A protein surface that mixes oily side chains, charges and exposed backbone poses a chemical problem: a binder must cover the nonpolar parts without leaving buried polar groups unpaired. Here that surface belongs to phosphoglycerate dehydrogenase from Bifidobacterium moukalabense, possibly a single domain of it, and the binder is a 112-residue nanobody. Nothing was measured at the bench, so every structure and every effect on binding is a computed prediction.

The target sequence is: MNNVLSIAWKLEWLQVHGYVREINGEQTLSTKALSLISKVPVVRLRLAVAKGMLEEGNTFHIPEDMLRDMRRGIKELQAKYNTTSMIEILYAEATK

The starting nanobody is: EVQLVESGGGLVQAGGSLRLSCVASGITIDNQIMAWYRQPPGNERDWVATIAEFFKLYADSVKGRFTVSRDNAKNTLYLQMNSLEPEDTATYYCWDDNNDIWGQGTLVTVSS

Backbone model:
């Protein structure tokens, strides 16, 4: 029945499993989800949160080295899955 | 061909506001990692802000004053700049990180 899962279905799955939540009408990644799509280790992201650099929600400030590492990881996964959709990438990483 | 065209730059007094636009053609930007950079006169190009599907990132120097956004229907990236200071004077560039395409830039001059 689920040979081809829709984006909407994958988003709902991600929401039920705690990777994405809605805050003030906007979809927001958990720290674990951000780690999965960027390949930045979760401990590094949690340290940034503790320093007030990276917060839950959809707006952050970070140093350039973390920006570069996140960019590289996202682009590697975009190439791996041949898509720019973060929902598709996150679902694939979360369910492998 | 992917093209990015910035507009909205100009001369503004310190404390003022400007909104920069970056119109994309040849690609839909809604899933792209897009960014604003600026190059002050005689200096290197500095990162300002990044927008992705689920998050926005800002340099410390513009936190609380600048807001990046996009309008998918118009295929346009925006930078709202408030509380402008003379050190914000620069040529501002829009960048599509996925295609490594830059716009030609728009000059912002902030006078005291």
């Amino acid at each position: 029945m689920n040979n081809v899962l829709s984006i909407a279905w994958k988003l709902e799955w991600l929401q039920v499993h705690g990777y994405v939540r809605e805050i003030n009408g906007e979809q927001t990644l958990s720290t674990k989800a951000l780690s999965l799509i960027s390949k930045v280790p979760v401990v590094r992201l949690r340290l940034a949160v503790a320093k007030g650099m990276l917060e839950e929600g959809n707006t952050f400030h970070i140093p350039e080295d973390m920006l570069r590492d996140m960019r590289r990881g996202i682009k590697e996964l975009q190439a791996k899955y041949n898509t720019t959709s973060m929902i598709e990438i996150l679902y694939a990483e979360a369910t492998k | 061909e992917v093209q990015l065209v910035e507009s909205g730059g100009g001369l503004v007094q310190a404390g003022g506001s400007l909104r920069l636009s970056c119109v994309a053609s040849g690609i839909t930007i809604d899933n792209q990692i897009m960014a604003w950079y600026r190059q002050p006169p005689g200096n290197e190009r500095d990162w300002v802000a990044t927008i992705a599907e689920f998050f926005k990132l800002y340099a410390d120097s513009v936190k609380g004053r600048f807001t990046v956004s996009r309008d998918n229907a118009k295929n346009t990236l925006y930078l709202q700049m408030n509380s402008l200071e003379p050190e914000d004077t620069a040529t501002y560039y829009c960048w599509d990180d996925n295609n490594d395409i830059w716009g030609q830039g728009t000059l912002v001059t902030v006078s005291s």

Residues are numbered sequentially along each chain, not by an antibody scheme, and belong to the binder unless marked as the target's. Each candidate is built on the working design, the best so far, and compared with it.

The first candidate combines I33V in CDR1 with N98D in CDR3. I33 rests against target I74, and N98 hydrogen-bonds to target Q78. The pair is predicted to be strongly deleterious, and the starting sequence stays. No reliable pose emerges, so the cause could be the shorter hydrophobe, the loss of an amide donor, or both.

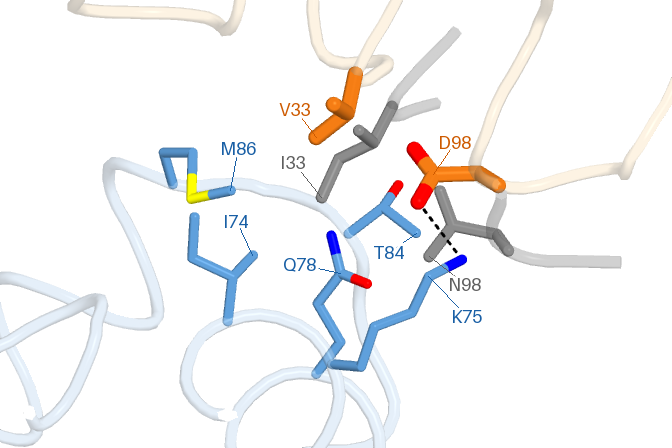
N98D and I33V near target I74, K75 and Q78, with old side chains gray, new ones orange and target residues blue. Only one of the repeated predictions is pictured each time, with dashes for its possible hydrogen bonds; some don't hold up in repeat predictions, and the text doesn't count them.

Next come N31T in CDR1 and Y58H in CDR2. N31 only grazes target T84, while Y58 lies against target T59 and makes a backbone hydrogen bond with target F60. This candidate is predicted to bind better and becomes the working design. T31 hydrogen-bonds to target T84 and nestles against it and S85, a plausible fit for a side chain with both a hydroxyl and a methyl. H58 meets target H61 and extends the backbone pairing to target I62. Either substitution could supply the gain.

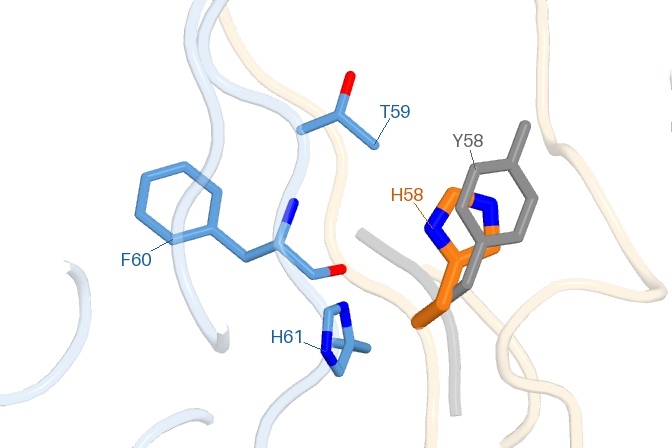
Y58H beside target T59, F60 and H61.

E53Q and L57A both alter CDR2. E53 touches target M86 and hydrogen-bonds to its backbone, and L57 contacts target F60, I62 and M70. Together they are predicted to be beneficial, and both are carried forward. Q53 keeps the glutamate's contacts, while A57 sits against target I62 and L67. T50 now reaches target L67, although framework W47 leaves target I62 and F55 leaves target L34 and M86. The smaller alanine may let the loop settle differently on the target.

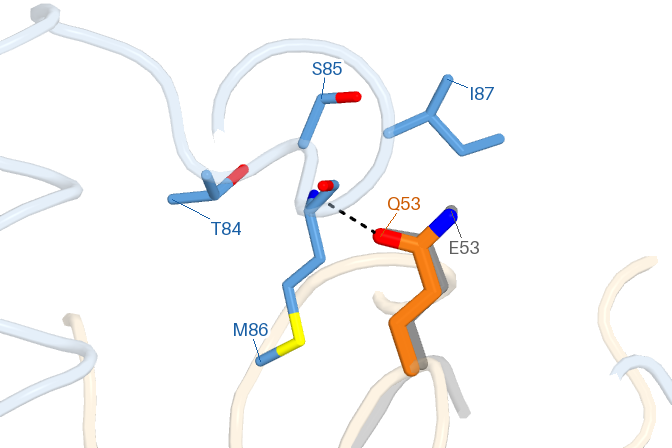
E53Q with target T84, S85, M86 and I87.

Another CDR2 candidate pairs T50I with H58L. In the working design, T50 leans on target L67 and H58 now just brushes target F60. A weaker binder is expected, so neither is kept. I50 touches target L67 and R71, and L58 touches target T59 and H61 while pairing with the F60 backbone. These added contacts do not explain the loss, though both substitutions put nonpolar groups beside polar ones.

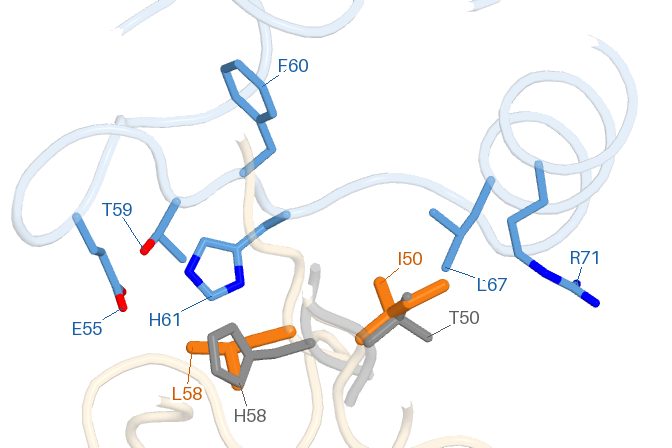
H58L and T50I among target T59, F60, H61, L67 and R71.

In CDR1, T31G and Q32D replace the threonine bonded to target T84 and a glutamine that hardly reaches that residue. The candidate is predicted to bind much worse and is dropped. G31 only skims target Q78 and T84, and D32 stays at the margin of T84. Glycine gives up the hydrogen bond and packing and may loosen the loop, though the new charge could also contribute.

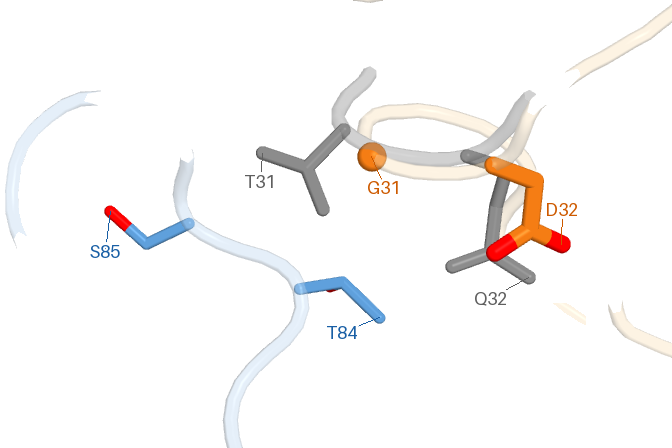
T31G and Q32D next to target T84 and S85.

T31H changes the same contact with target T84 and S85, alongside F54M in CDR2, where the phenyl ring lies against target Q27, L29, M86 and I87. The combination is predicted to be deleterious and is set aside. H31 preserves the threonine's contacts. M54 gains a backbone bond to target F60 and keeps target L29 and M86, but loses Q27 and I87, suggesting that a slender chain covers this patch less fully than a ring.

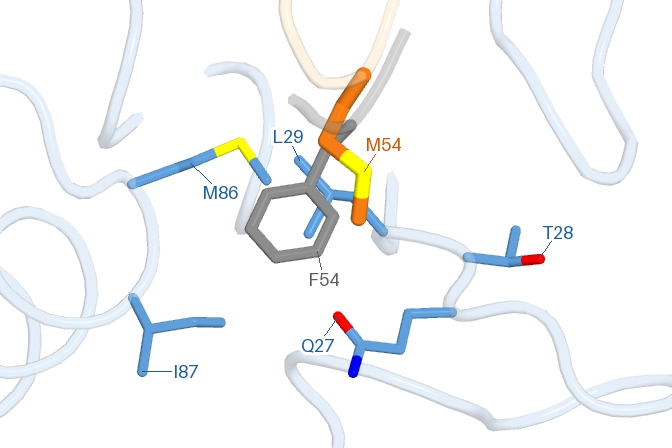
F54M with target Q27, L29, M86 and I87.

A57L and H58Y restore the starting residues where alanine touches target I62 and L67 and histidine lightly meets target F60. This version is expected to be a weaker binder, so A57 and H58 remain. L57 regains target F60 and M70, Y58 pairs with the backbone of target F60 and I62, and F55 recovers target L34 and M86, but T50 loses target L67. A longer list of contacts need not mean a better fit.

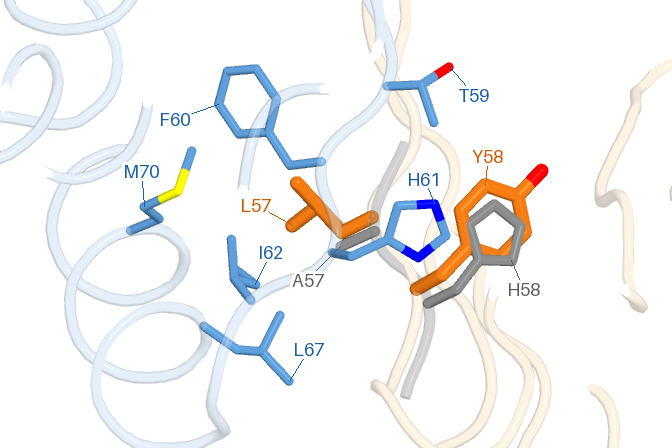
A57L and H58Y along target T59, F60, H61, I62, L67 and M70.

The next candidate joins F55H in CDR2 to D97T in CDR3. F55 sits among target F60, L67, M70 and I74. D97 forms salt bridges with target R71 and K75, and its backbone also hydrogen-bonds to K75. Binding is predicted to be far worse, and the working design stands. The model cannot place this binder with confidence. Putting a polar ring among hydrophobes and removing a paired charge are both plausible causes.

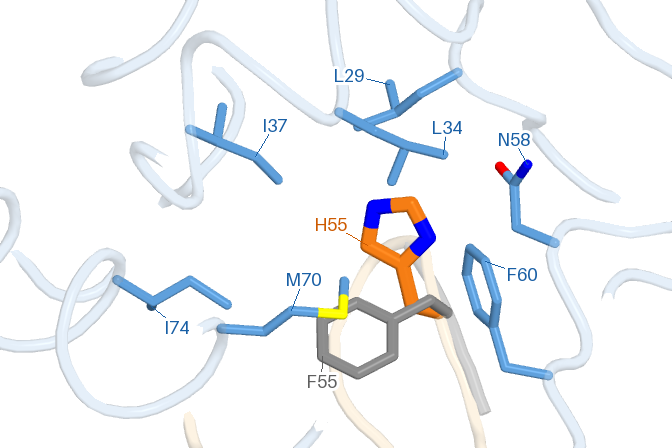
F55H laid onto the earlier design's pose, near target L34, F60, M70 and I74.

T31S removes a methyl from the residue bonded to target T84, while D97K reverses the charge facing target R71 and K75. These substitutions are predicted to be severely deleterious and are discarded. There is no dependable pose to inspect, but a lysine beside two basic side chains would probably turn attraction into repulsion.

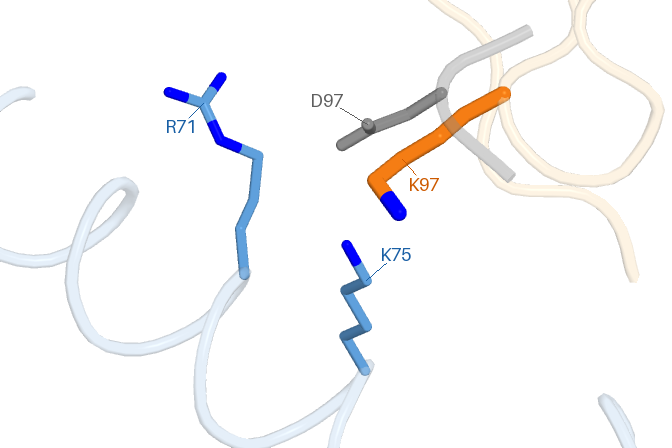
D97K with target R71 and K75.

I33V returns, now with D97H. At this stage I33 makes only glancing contact with target I74, K75 and Q78, and D97 holds its salt bridges. The candidate is expected to be a much weaker binder and goes no further. Its placement is again uncertain. A mostly neutral histidine cannot replace the carboxylate's charge, although the valine may share the blame.

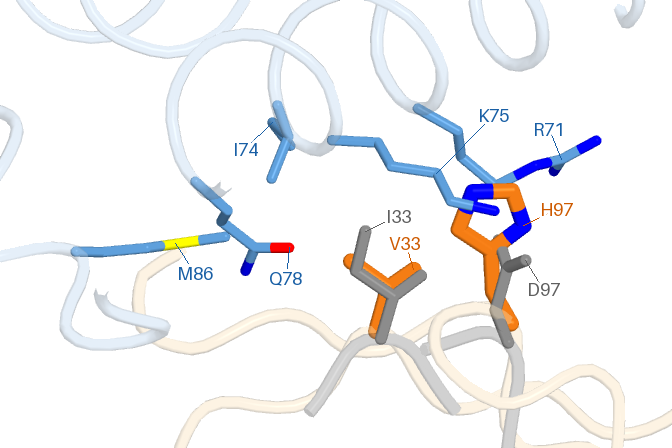
D97H and I33V near target R71, I74, K75 and Q78.

F55S and K56E change neighbors in CDR2. F55 occupies the hydrophobic patch around target M70 and I74, while K56 touches target T59 and pairs with the backbone of target F60. The pair is predicted to bind far worse and is not adopted. No convincing complex is obtained. Serine would probably leave the patch uncovered, and the effect of the charge reversal cannot be separated from that.

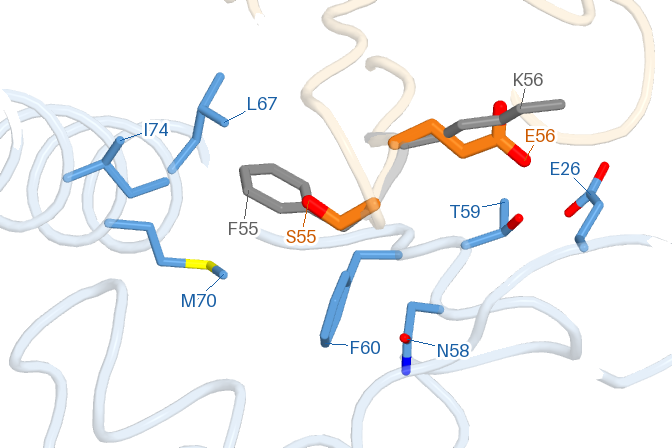
F55S and K56E laid onto the earlier design's pose, near target T59, F60, L67, M70 and I74.

With F54I and K56L, aliphatic side chains replace the ring on target Q27, L29, M86 and I87 and the lysine beside target T59 and F60. The effect is predicted to be strongly deleterious, leaving the working design unchanged. L56 keeps the lysine's contacts, but I54 reaches only target L29 and M86. Q53 picks up target I87 and A57 picks up target F60, apparently without making up for the missing ring.

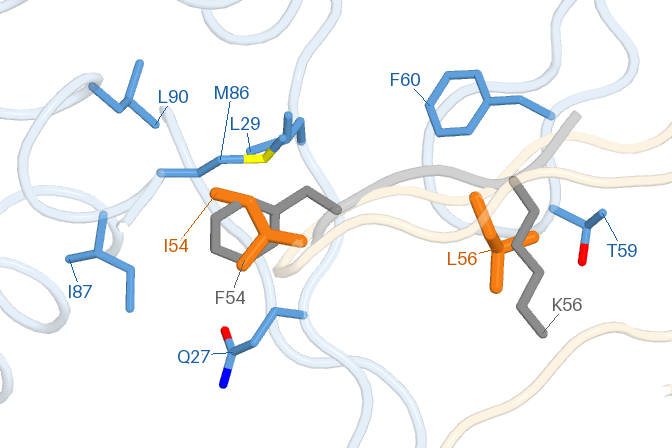
F54I and K56L with target Q27, L29, T59, F60, M86 and I87.

I33F enlarges a residue at the fringe of target I74, K75 and Q78, and F54Y adds a hydroxyl to the ring on target Q27, L29, M86 and I87. This candidate is predicted to bind worse and is not retained. F33 reaches target L67, R71 and I74, Y54 keeps its packing and adds a backbone bond to target T59, and F55 regains target M86. The contacts give no clear reason, though crowding or a partly buried hydroxyl is possible.

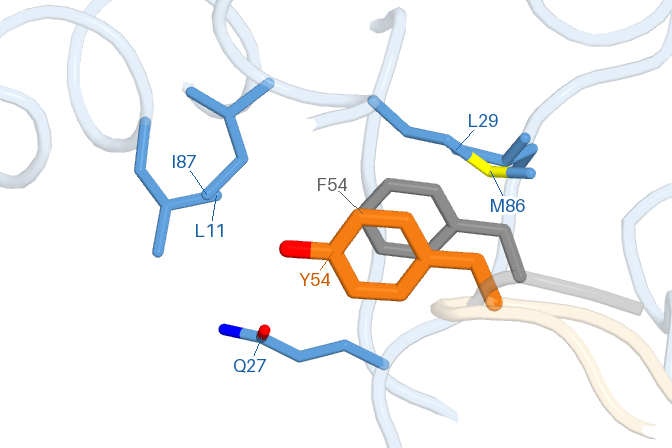
F54Y among target L11, Q27, L29, M86 and I87.

T31Q and D97Y replace the residue against target T84 and S85 and the acid between target R71 and K75. A weaker binder is expected, so both are left behind. Q31 still bonds to target T84 but loses S85. Y97 lies against target R71 and K75 without salt bridges, while I33 gains target R71 and the N98 backbone bonds to target K75. Unlike the earlier candidates lacking D97, this one keeps a pose, perhaps because a broad ring partly compensates through packing.

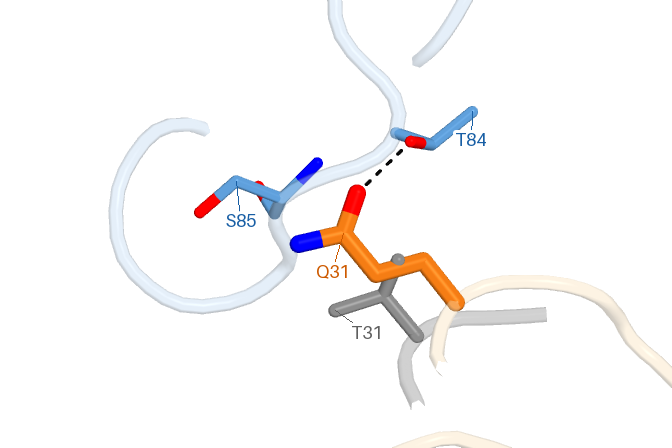
T31Q beside target T84 and S85.

T31N and A57L put starting residues back where threonine meets target T84 and S85 and alanine meets target I62 and L67. The reversal is predicted to be deleterious, and T31 and A57 stay. N31 touches target T84 without a hydrogen bond. As before, L57 comes with F55 returning to target L34 and M86 and T50 leaving target L67, which suggests that the size of residue 57 influences how CDR2 sits.

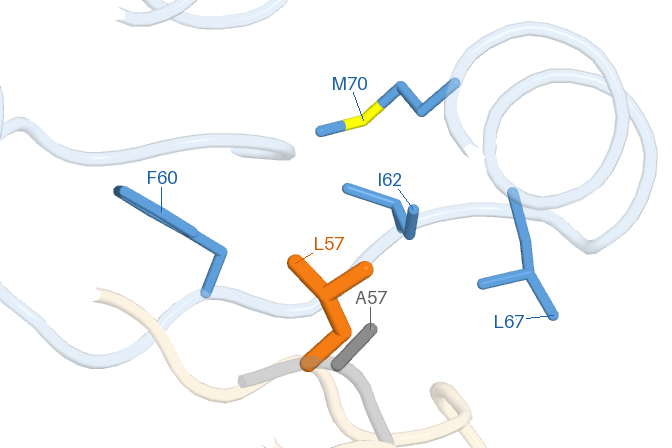
A57L with target F60, I62, L67 and M70.

Q53E restores the acid at the backbone of target M86, and F55M replaces the ring among target F60, L67, M70 and I74. The result is expected to be a stronger binder and becomes the working design. E53 makes the same contacts as the glutamine, while M55 lies against target I62 and I74. A flexible hydrophobe may fit this space more comfortably, but the restored charge could also help.

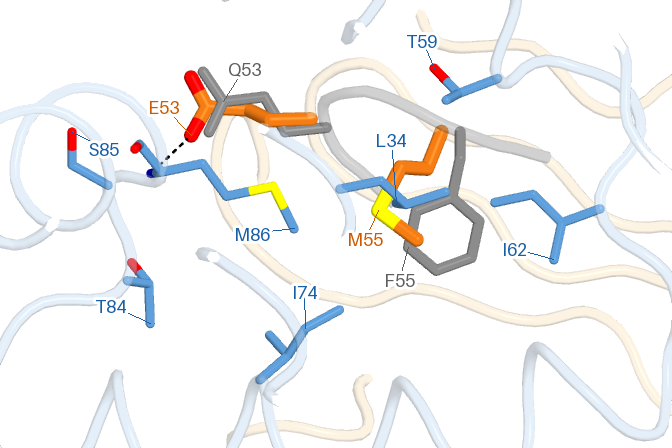
F55M and Q53E with target I62, I74, T84, S85 and M86.

On this background, F54M is paired with D97S, removing the ring on target Q27, L29, M86 and I87 and the salt bridges to target R71 and K75. The candidate is predicted to bind much worse and is rejected. No trustworthy pose is found, plausibly because two separate anchors weaken at once.

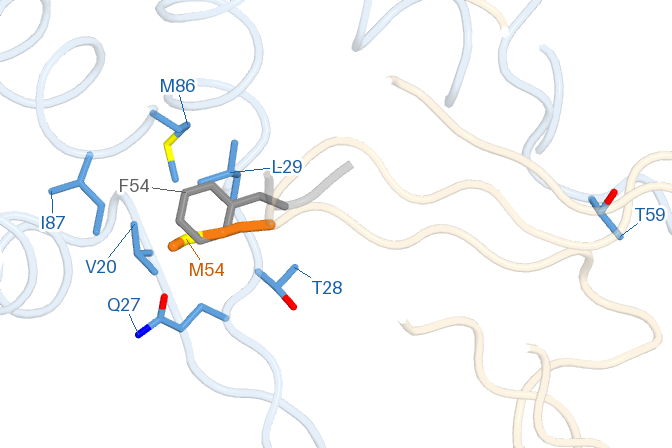
F54M near target Q27, L29, M86 and I87.

Q32N shortens a glutamine that now hydrogen-bonds to target T84, and M55F puts the ring back where methionine touches target I62 and I74. They are predicted to be deleterious together, so Q32 and M55 remain. N32 scarcely reaches target T84, and N98 also loses contact with it. F55 meets target L67, M70 and I74 but not I62. The lost hydrogen bond could matter as much as the changed packing.

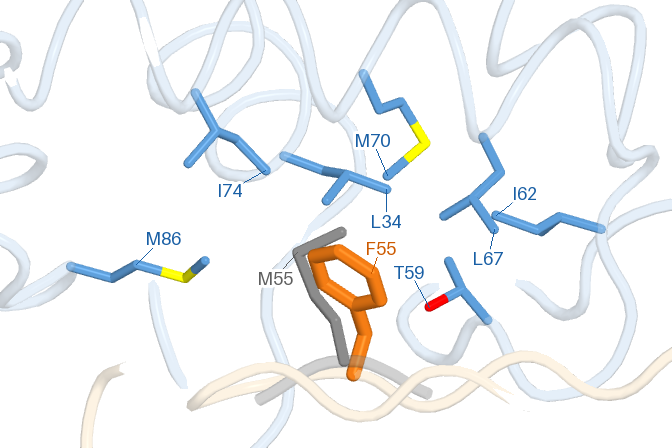
M55F among target I62, L67, M70 and I74.

The best design overall carries N31T, F55M, L57A and Y58H, with residue 53 back at its original glutamate. It is predicted to bind far better than the start, with a confidently modelled interface.

Its sequence is: EVQLVESGGGLVQAGGSLRLSCVASGITIDTQIMAWYRQPPGNERDWVATIAEFMKAHADSVKGRFTVSRDNAKNTLYLQMNSLEPEDTATYYCWDDNNDIWGQGTLVTVSS

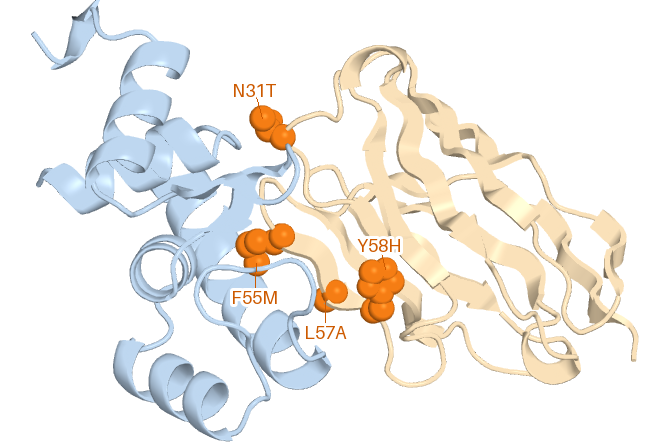
The final complex, with the target pale blue, the binder pale orange and side chains that differ from the start as orange spheres.

Because substitutions came in pairs, the preferences at single positions are inferences. The predictions favor two anchors: an acid, D97, against target R71 and K75, and a phenyl ring, F54, across target Q27, L29, M86 and I87. Every candidate replacing either is predicted to bind worse. They also favor a flexible hydrophobe, M55, on target I62 and I74, and a small A57 that joins W47 and T50 at target L67.

Around these, the predictions favor well-matched polar groups: T31 and Q32 bonding to target T84, N98 to target Q78, and glutamate or glutamine at 53 to the backbone of target M86. Backbone pairing from K56 to the target loop around I62 completes the interface, while H58 is retained without a clear final contact. The changes to avoid are removing or reversing the charge at 97, placing polar side chains at 55, and adding bulk at 33, 50 or 57 merely to make more contacts.